# Fitting a helical minibinder to a mobilization protein

This site posed a problem of mixed chemistry. Its helices present leucines and alanines among charged and polar side chains, so a binder has to cover nonpolar surface without stripping water from polar groups it cannot partner. The target was a mobilization protein from a Gemmatimonadota bacterium, and the binder had 69 residues.

Target sequence: MPRRTTTKLLRLHPEELARIAARAQACGQTPARFIRETALGATPKARQHLDAESVLRTLGRLGRSLEQAARLARSRGDAVLAQRLADALEGHTALVDQVVHDGRPRSRRTSR

Starting binder: SDEFRERLERILAEMPEEDREFGEFVERAFEKASDDQQELIVGVVASLLLEFGPKNKELIKEAVKLIIS

Folding the sequences together gives this model.
């Protein structure tokens, strides 16, 4: 397969980026791959059915991996890397919370 | 193991050519890793690419170096 040798910047409104990212995610693709394949005339297929339990199990496994890496960084005295991995874990946890609440009325529990 | 290798190859196959050196670095580290380290590498790569895209390549490289050190 030929290598890609060219990069182009694409400026998007935030709403355009959000829509593209959502459609890419529905197809199991990165936004860059989704844009490229759609522009080349491909019709990326949406996943017709996701087993929610399987998705949550996979997300849980990924979260444990981030936690393990953060613990390893702390044990090695690399506080900067440990903090960056812990911050990523917090983002991962927030994503999981959104997946769990998808399809339910959102409570007004966003006060800080 | 072969399961972890297949997962990693699928993740890296999504990456464009300008990220080839990053992908090769990850694959080399994976080949040096024990089975437990391989599972951890795949999990860290998958989660960091899933949530943040390729802008986290440096963080992934640092984490992978840590895991196999």
């Amino acid at each position: 397969m030929p290598r890609r040798t060219t990069t182009k910047l694409l400026r998007l409104h935030p709403e355009e980026l959000a829509r593209i990212a959502a459609r890419a995610q529905a197809c199991g693709q990165t936004p860059a791959r989704f844009i490229r394949e759609t522009a080349l005339g491909a019709t990326p297929k949406a996943r017709q059915h996701l087993d929610a339990e399987s998705v949550l199990r996979t997300l849980g496994r990924l979260g444990r991996s981030l936690e393990q890496a953060a613990r390893l960084a702390r044990s090695r005295g690399d506080a900067v890397l440990a903090q960056r991995l812990a911050d990523a874990l917090e983002g991962h946890t927030a994503l999981v919370d959104q997946v769990v609440h998808d399809g339910r009325p959102r409570s007004r529990r966003t006060s800080r | 193991s072969d399961e972890f290798r297949e997962r990693l190859e699928r993740i890296l196959a999504e990456m464009p050519e300008e990220d080839r050196e990053f992908g090769e670095f990850v694959e080399r580290a994976f080949e040096k890793a024990s089975d437990d380290q391989q599972e951890l590498i795949v999990g860290v790569v998958a989660s960091l690419l899933l949530e943040f895209g390729p802008k986290n390549k440096e963080l992934i490289k640092e984490a992978v170096k840590l895991i196999i050190s």

The structures were all modeled, so every effect on binding is a prediction rather than a measurement. Each design was made from the best one so far, the baseline, and its changes were carried forward only if it improved on that baseline.

## Leu40Glu

Let's start with Leu40Glu, which was predicted to hurt binding badly. In the binder's third helix, Leu40 had rested against target Ser65 and Gln68, and with glutamate the binder could not be placed reliably. Those neighbors are polar, but they probably could not compensate for a partly buried charge.

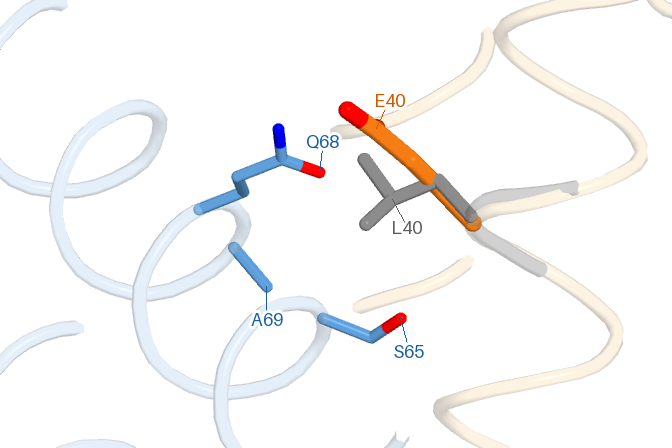
Leu40Glu laid onto the earlier pose, with the old side chain gray, the new one orange, and target Ser65, Gln68 and Ala69 blue. Only one of the repeated predictions is pictured each time, with dashes for its possible hydrogen bonds; the description keeps to bonds found in a majority of the models.

## Ala46Arg, Leu48His and Glu51Gln

Given Ala46Arg, Leu48His and Glu51Gln, the design was expected to fall far short of the baseline. Along helix 3, Ala46 had touched target Leu62, Leu48 had met target Leu66, and Glu51 had hydrogen-bonded to the backbone of target His92. No convincing complex remained. Polar groups facing leucines were a plausible cause, though no single change could be blamed.

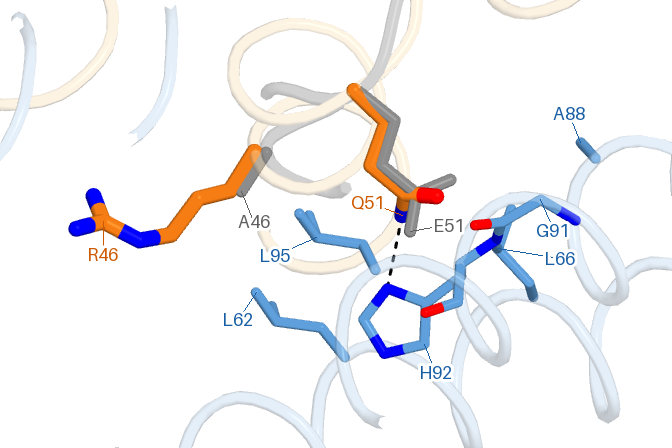
Glu51Gln and Ala46Arg with target Leu62, Leu66, His92 and Leu95.

## Glu51Thr

Glu51Thr appeared to improve predicted binding, and it became the baseline. The glutamate's hydrogen bond to the target His92 backbone gave way to threonine lying against target Gly91. The binder shifted, bringing its Val44 onto target Ser65 and its Ser47 into a hydrogen bond with target His92. A short, neutral side chain may have suited the shallow surface at a glycine.

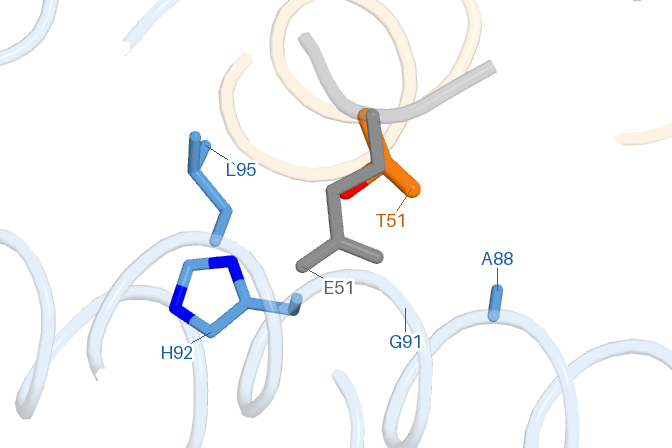
Glu51Thr with target Ala88, Gly91, His92 and Leu95.

## Leu48Ser

In the Leu48Ser design, predicted recognition of the target was far poorer. Binder Leu48 had leaned on target Leu66, and serine left the model without a dependable binding mode. Serine is presumably too small and polar to cover a leucine, and losing this nonpolar pairing may also have hurt the earlier histidine design.

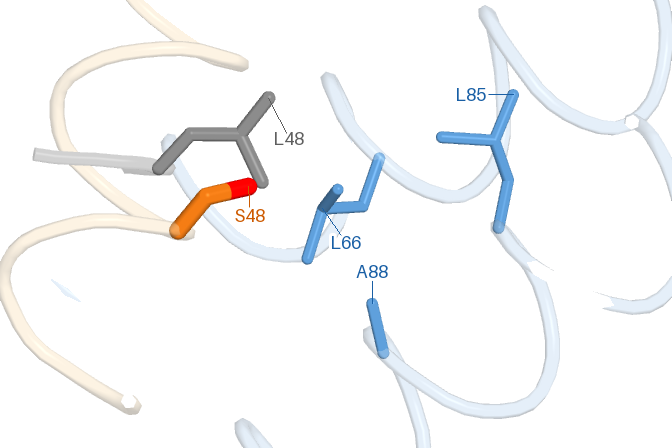
Leu48Ser with target Leu66, Leu85 and Ala88.

## Leu66Phe

In the model, Leu66Phe made the binder less sticky toward the target. From helix 4, both side chains reached target Leu72, Ala73, Arg76 and Leu81, and a backbone hydrogen bond to that arginine survived. However, the binder moved, its Val44 leaving target Ser65 and its Glu62 leaving target Leu81. Making room for the ring apparently cost packing elsewhere.

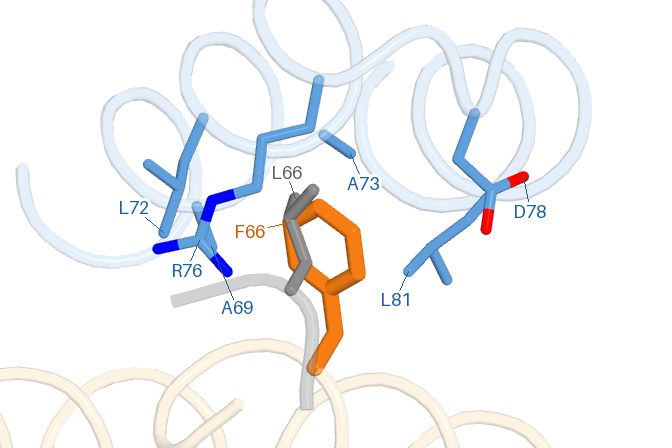
Leu66Phe with target Leu72, Ala73, Arg76 and Leu81.

## Leu49Phe

Consider Leu49Phe, which was predicted to hurt binding. Neither residue at this helix 3 position held a consistent target contact, yet the binder repositioned. Its Ala63 gained target Leu85, while its Val44, Ser47 and Leu50 lost target Ser65, His92 and Leu95, respectively. The added bulk seems to have acted indirectly.

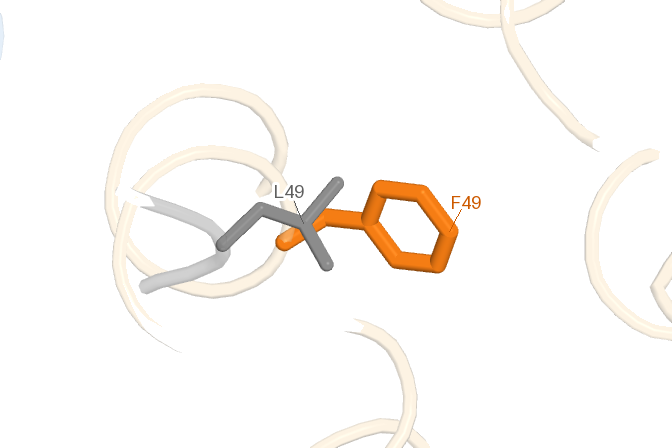
Leu49Phe, with no target residue near enough to draw.

## Arg10Ser, Glu39Phe and Leu66Gln

With Arg10Ser, Glu39Phe and Leu66Gln, binding was expected to fall well below the baseline. Arg10 in helix 1 had lain against target Glu15, Glu39 in helix 3 had grazed target Ser65, and binder Leu66 had occupied the patch around target Leu72 and Leu81. The new complex was too uncertain to show which change mattered.

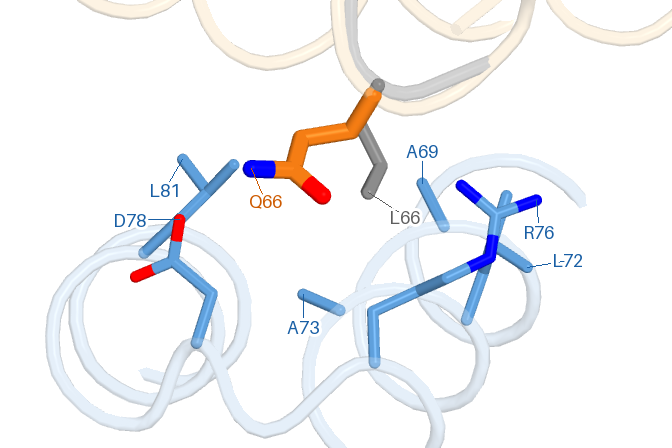
Leu66Gln laid onto the earlier pose, with target Leu72, Ala73, Arg76 and Leu81.

## Arg10Lys

Arg10Lys appeared to have little effect on predicted binding. The pose changed, and lysine met target Gly41 whereas arginine had met target Glu15. The swap kept the positive charge, and the result suggested that arginine's particular contact was dispensable.

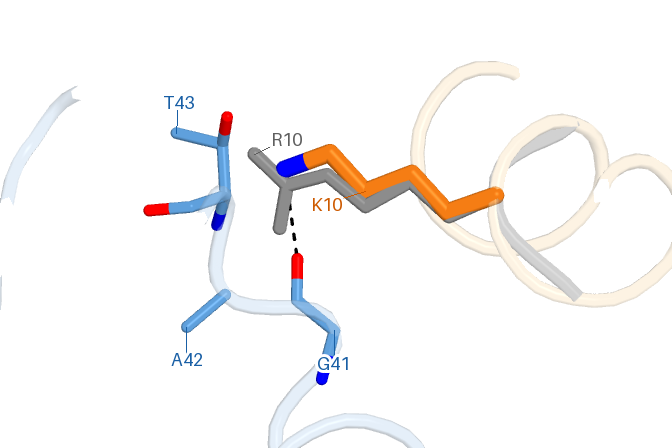
Arg10Lys with target Gly41, Ala42 and Thr43, the old binder laid onto the new pose.

## Phe52Tyr

In the Phe52Tyr design, predicted recognition was essentially intact. The phenylalanine in helix 3 had sat on target Ala88, while tyrosine only brushed target Gln25 and Gly91, and binder Val44 lost target Ser65. The ring's original contact was perhaps worth little.

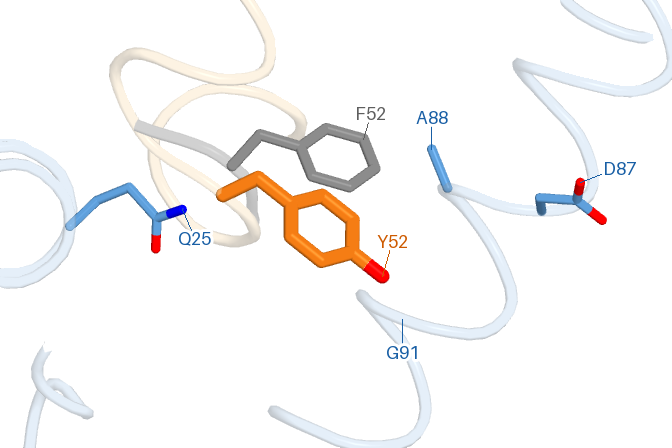
Phe52Tyr with target Gln25, Asp87, Ala88 and Gly91.

## Phe52Gly

Phe52Gly rendered the modeled binder stickier, and it joined Glu51Thr in the baseline. Glycine gave up the contact with target Ala88 and made no lasting one of its own, while binder Thr51 moved from target Gly91 to His92. Removing the ring may have let that neighbor settle better, although the contacts only partly explained the gain.

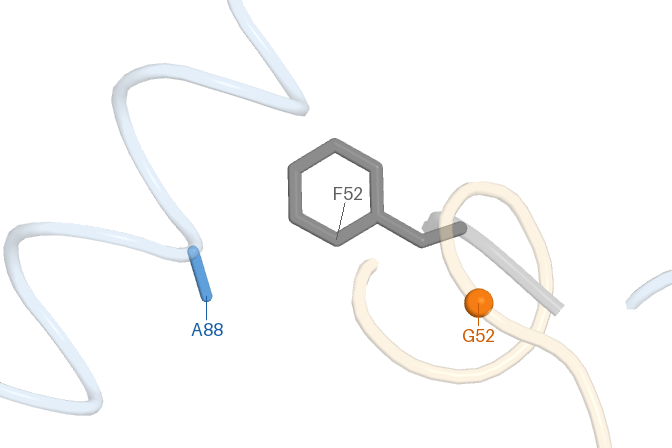
Phe52Gly with target Ala88.

## Ile67Leu

Now take Ile67Leu, which left predicted binding about the same. In helix 4, isoleucine had skimmed target Leu72, whereas leucine settled against target Ala69. Binder Glu62 also gained a salt bridge with target Arg84, but these added contacts brought no clear benefit.

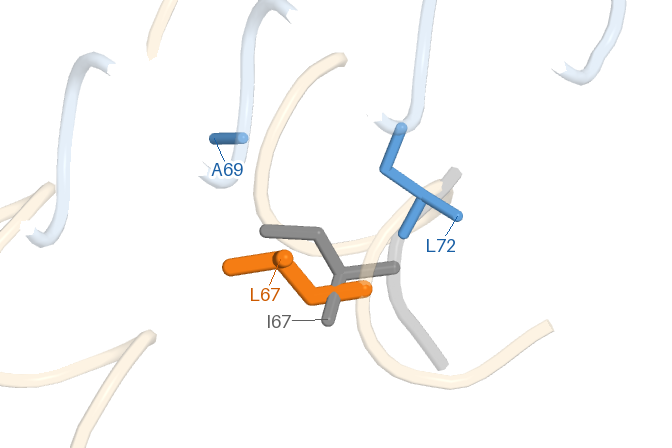
Ile67Leu with target Ala69 and Leu72, the old binder laid onto the new pose.

## Leu66Gln

Given Leu66Gln alone, the design was expected to bind about as well as the baseline. Glutamine lost target Leu72, kept Ala73, Arg76 and Leu81, and added hydrogen bonds to that arginine. As the binder shifted, its Leu50 left target Ala21 and its Glu62 left target Leu81. Polar bonding plausibly offset the lost packing. The earlier triple change therefore probably suffered from Arg10Ser, Glu39Phe or the combination, though its baseline differed.

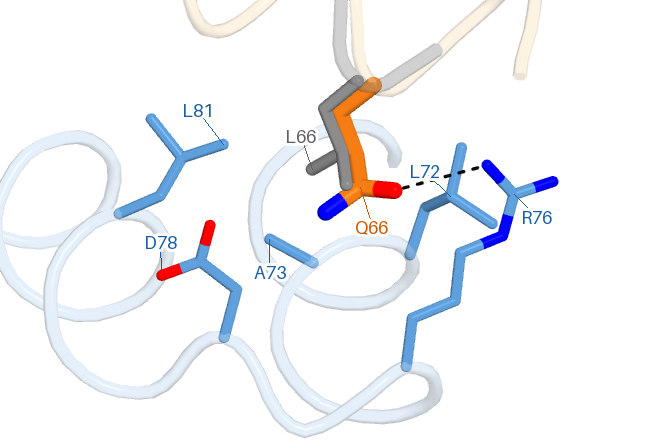
Leu66Gln with target Leu72, Ala73, Arg76 and Leu81, the old binder laid onto the new pose.

## Arg7Gln, Arg10Lys and Ser47Gly

Together, Arg7Gln, Arg10Lys and Ser47Gly appeared to improve predicted binding, and all three entered the baseline. Neither helix 1 arginine had held a stable contact in the preceding baseline, but Gln7 and Lys10 both lay against target Glu15. In helix 3, Gly47 gave up serine's hydrogen bond to target His92 and just grazed target Leu62. Better seating of helix 1 may have outweighed that loss. The credit could not be divided, although Arg10Lys alone had earlier been neutral.

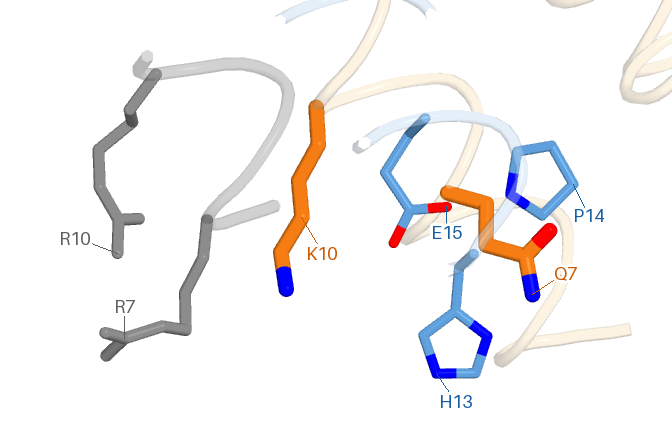
Arg7Gln and Arg10Lys with target His13, Pro14 and Glu15, the old binder laid onto the new pose.

## Leu49Ile

In the Leu49Ile design, computed recognition was about unchanged. A glancing contact with target Ala18 became a fuller one. Isoleucine matches leucine in size, which may be why it was tolerated where phenylalanine was not.

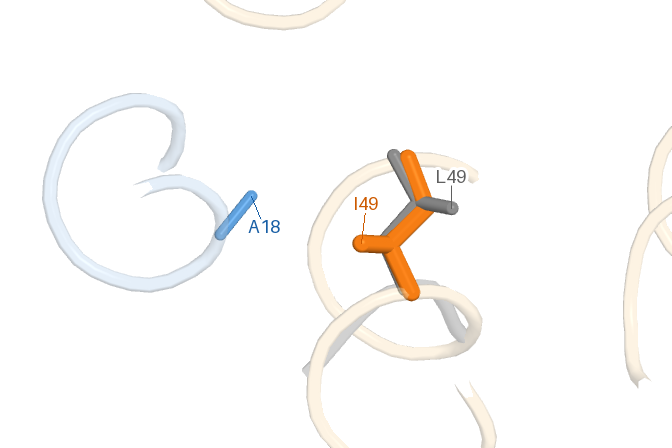
Leu49Ile with target Ala18.

## Gln7Arg, Gly52Asn and Ile67Met

Gln7Arg, Gly52Asn and Ile67Met left the modeled binder far less sticky. Binder residue 7 lost its contact with target Glu15 and put a positive charge near target Arg61. Binder Asn52 lost glycine's faint touch on target Gln25, and Met67 skimmed target Leu72 as isoleucine had. Repulsion was a reasonable suspect, but earlier baselines had carried Arg7, so it may not explain the whole drop.

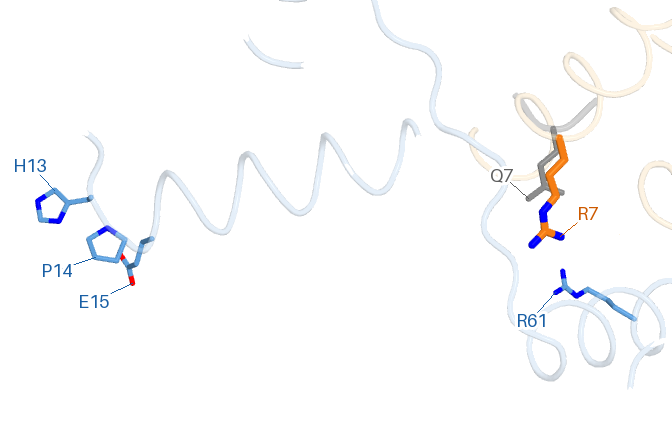
Gln7Arg with target His13, Pro14, Glu15 and Arg61.

## Glu62Asp

Let's turn to Glu62Asp, which made no real difference to predicted binding. The shorter acid in helix 4 kept its contact with target Leu81 and added a salt bridge with target Arg84. As in the Ile67Leu design, that pairing earned little, perhaps because water already satisfied both charges.

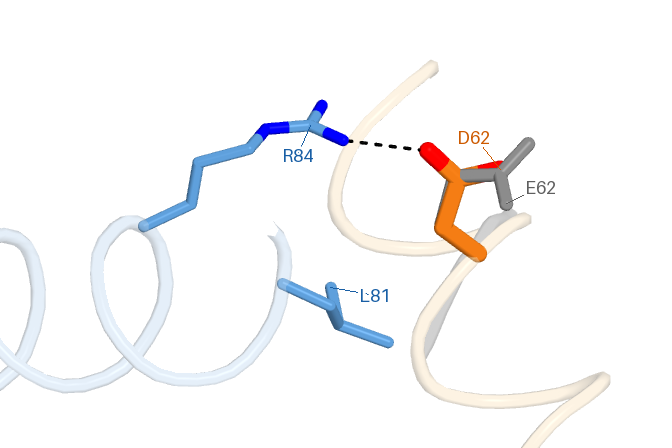
Glu62Asp with target Leu81 and Arg84.

## Leu50Ile, Ala63Tyr and Leu66Phe

Given Leu50Ile, Ala63Tyr and Leu66Phe, binding was expected to trail the baseline by a wide margin. The original residues had covered target Leu95, Leu85 and the patch around Leu72, respectively, and no trustworthy arrangement replaced them. Phe66 had already been unfavorable alone, and tyrosine in an alanine's space may have crowded helix 4 further.

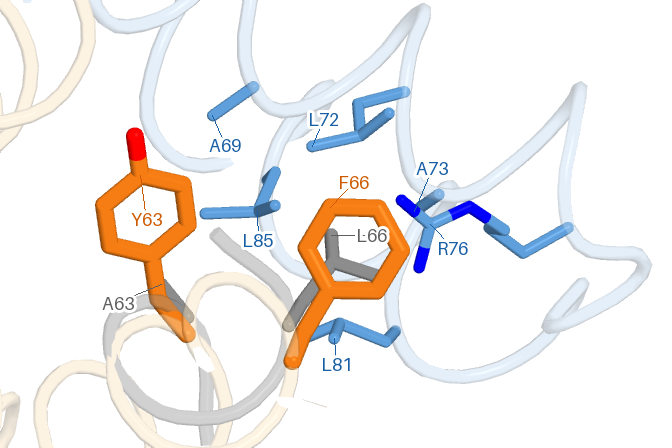
Leu66Phe and Ala63Tyr laid onto the earlier pose, with target Leu72, Arg76, Leu81 and Leu85.

## Leu40Tyr, Leu59Phe and Ala63Trp

Leu40Tyr, Leu59Phe and Ala63Trp appeared to impair predicted binding severely. Binder Leu40 had met target Ser65 and Gln68, while in helix 4 Leu59 had met target Arg84 and Leu85, sharing the latter with Ala63. The model found no credible placement. The aromatic rings probably overfilled a close-fitting face, though their effects were not separated.

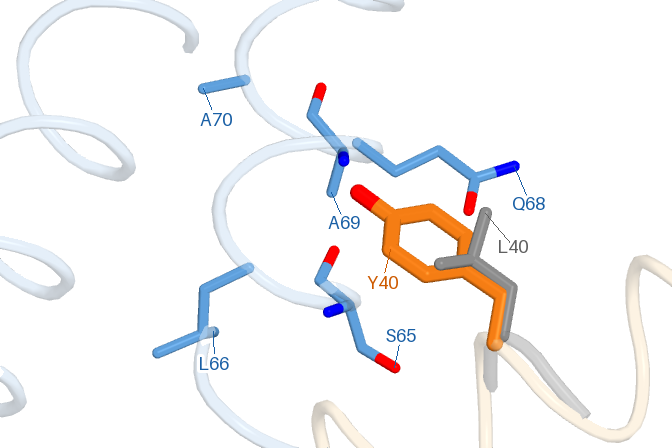
Leu40Tyr laid onto the earlier pose, with target Ser65, Leu66, Gln68 and Ala69.

## Arg7Gln, Arg10Lys, Ser47Gly, Glu51Thr and Phe52Gly together

The best design carried these five changes. It was predicted to bind far better than the starting binder, and its interface was modeled with confidence.

Final binder: SDEFREQLEKILAEMPEEDREFGEFVERAFEKASDDQQELIVGVVAGLLLTGGPKNKELIKEAVKLIIS

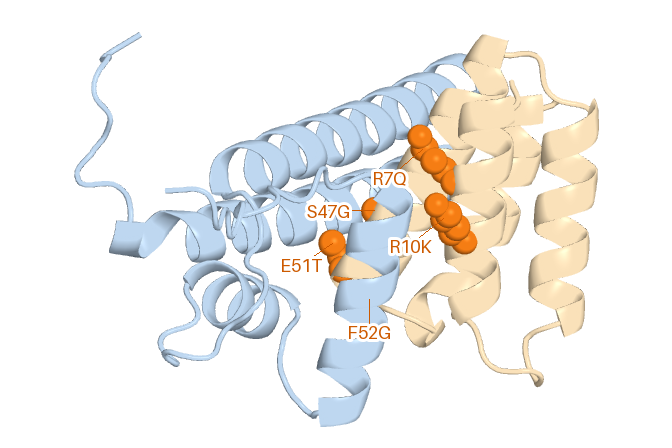
The final complex, with the target pale blue, the binder pale orange and the side chains that differ from the start as orange spheres.

The predictions favored a largely aliphatic face on binder helices 3 and 4. On helix 3, Leu40 met target Ser65 and Gln68, Val44 and Leu48 covered target Leu66, Ala46 met target Pro14 and Leu62, and Leu50 met target Leu95. On helix 4, Leu59 and Ala63 shared target Leu85, and Leu66 occupied the patch around target Arg76, where a hydrogen-bonding glutamine also served. Either acid suited binder position 62, and binder Ser69 hydrogen-bonded to target Arg76.

Around that face, the models preferred small residues, with threonine at binder position 51 and glycine at 52. They also favored, as a set, binder Gly47 with a neutral Gln7 and a Lys10 beside target Glu15. Binder Ile11 touched that same glutamate, and binder Glu14 formed a salt bridge with target Arg19.

On the binder, the predictions argued against an acid at 40, a small polar residue at 48, and phenylalanine at 49 or 66. Less certainly, since the evidence came from combined changes, they discouraged arginine at 7 or 46 and a large ring at 63.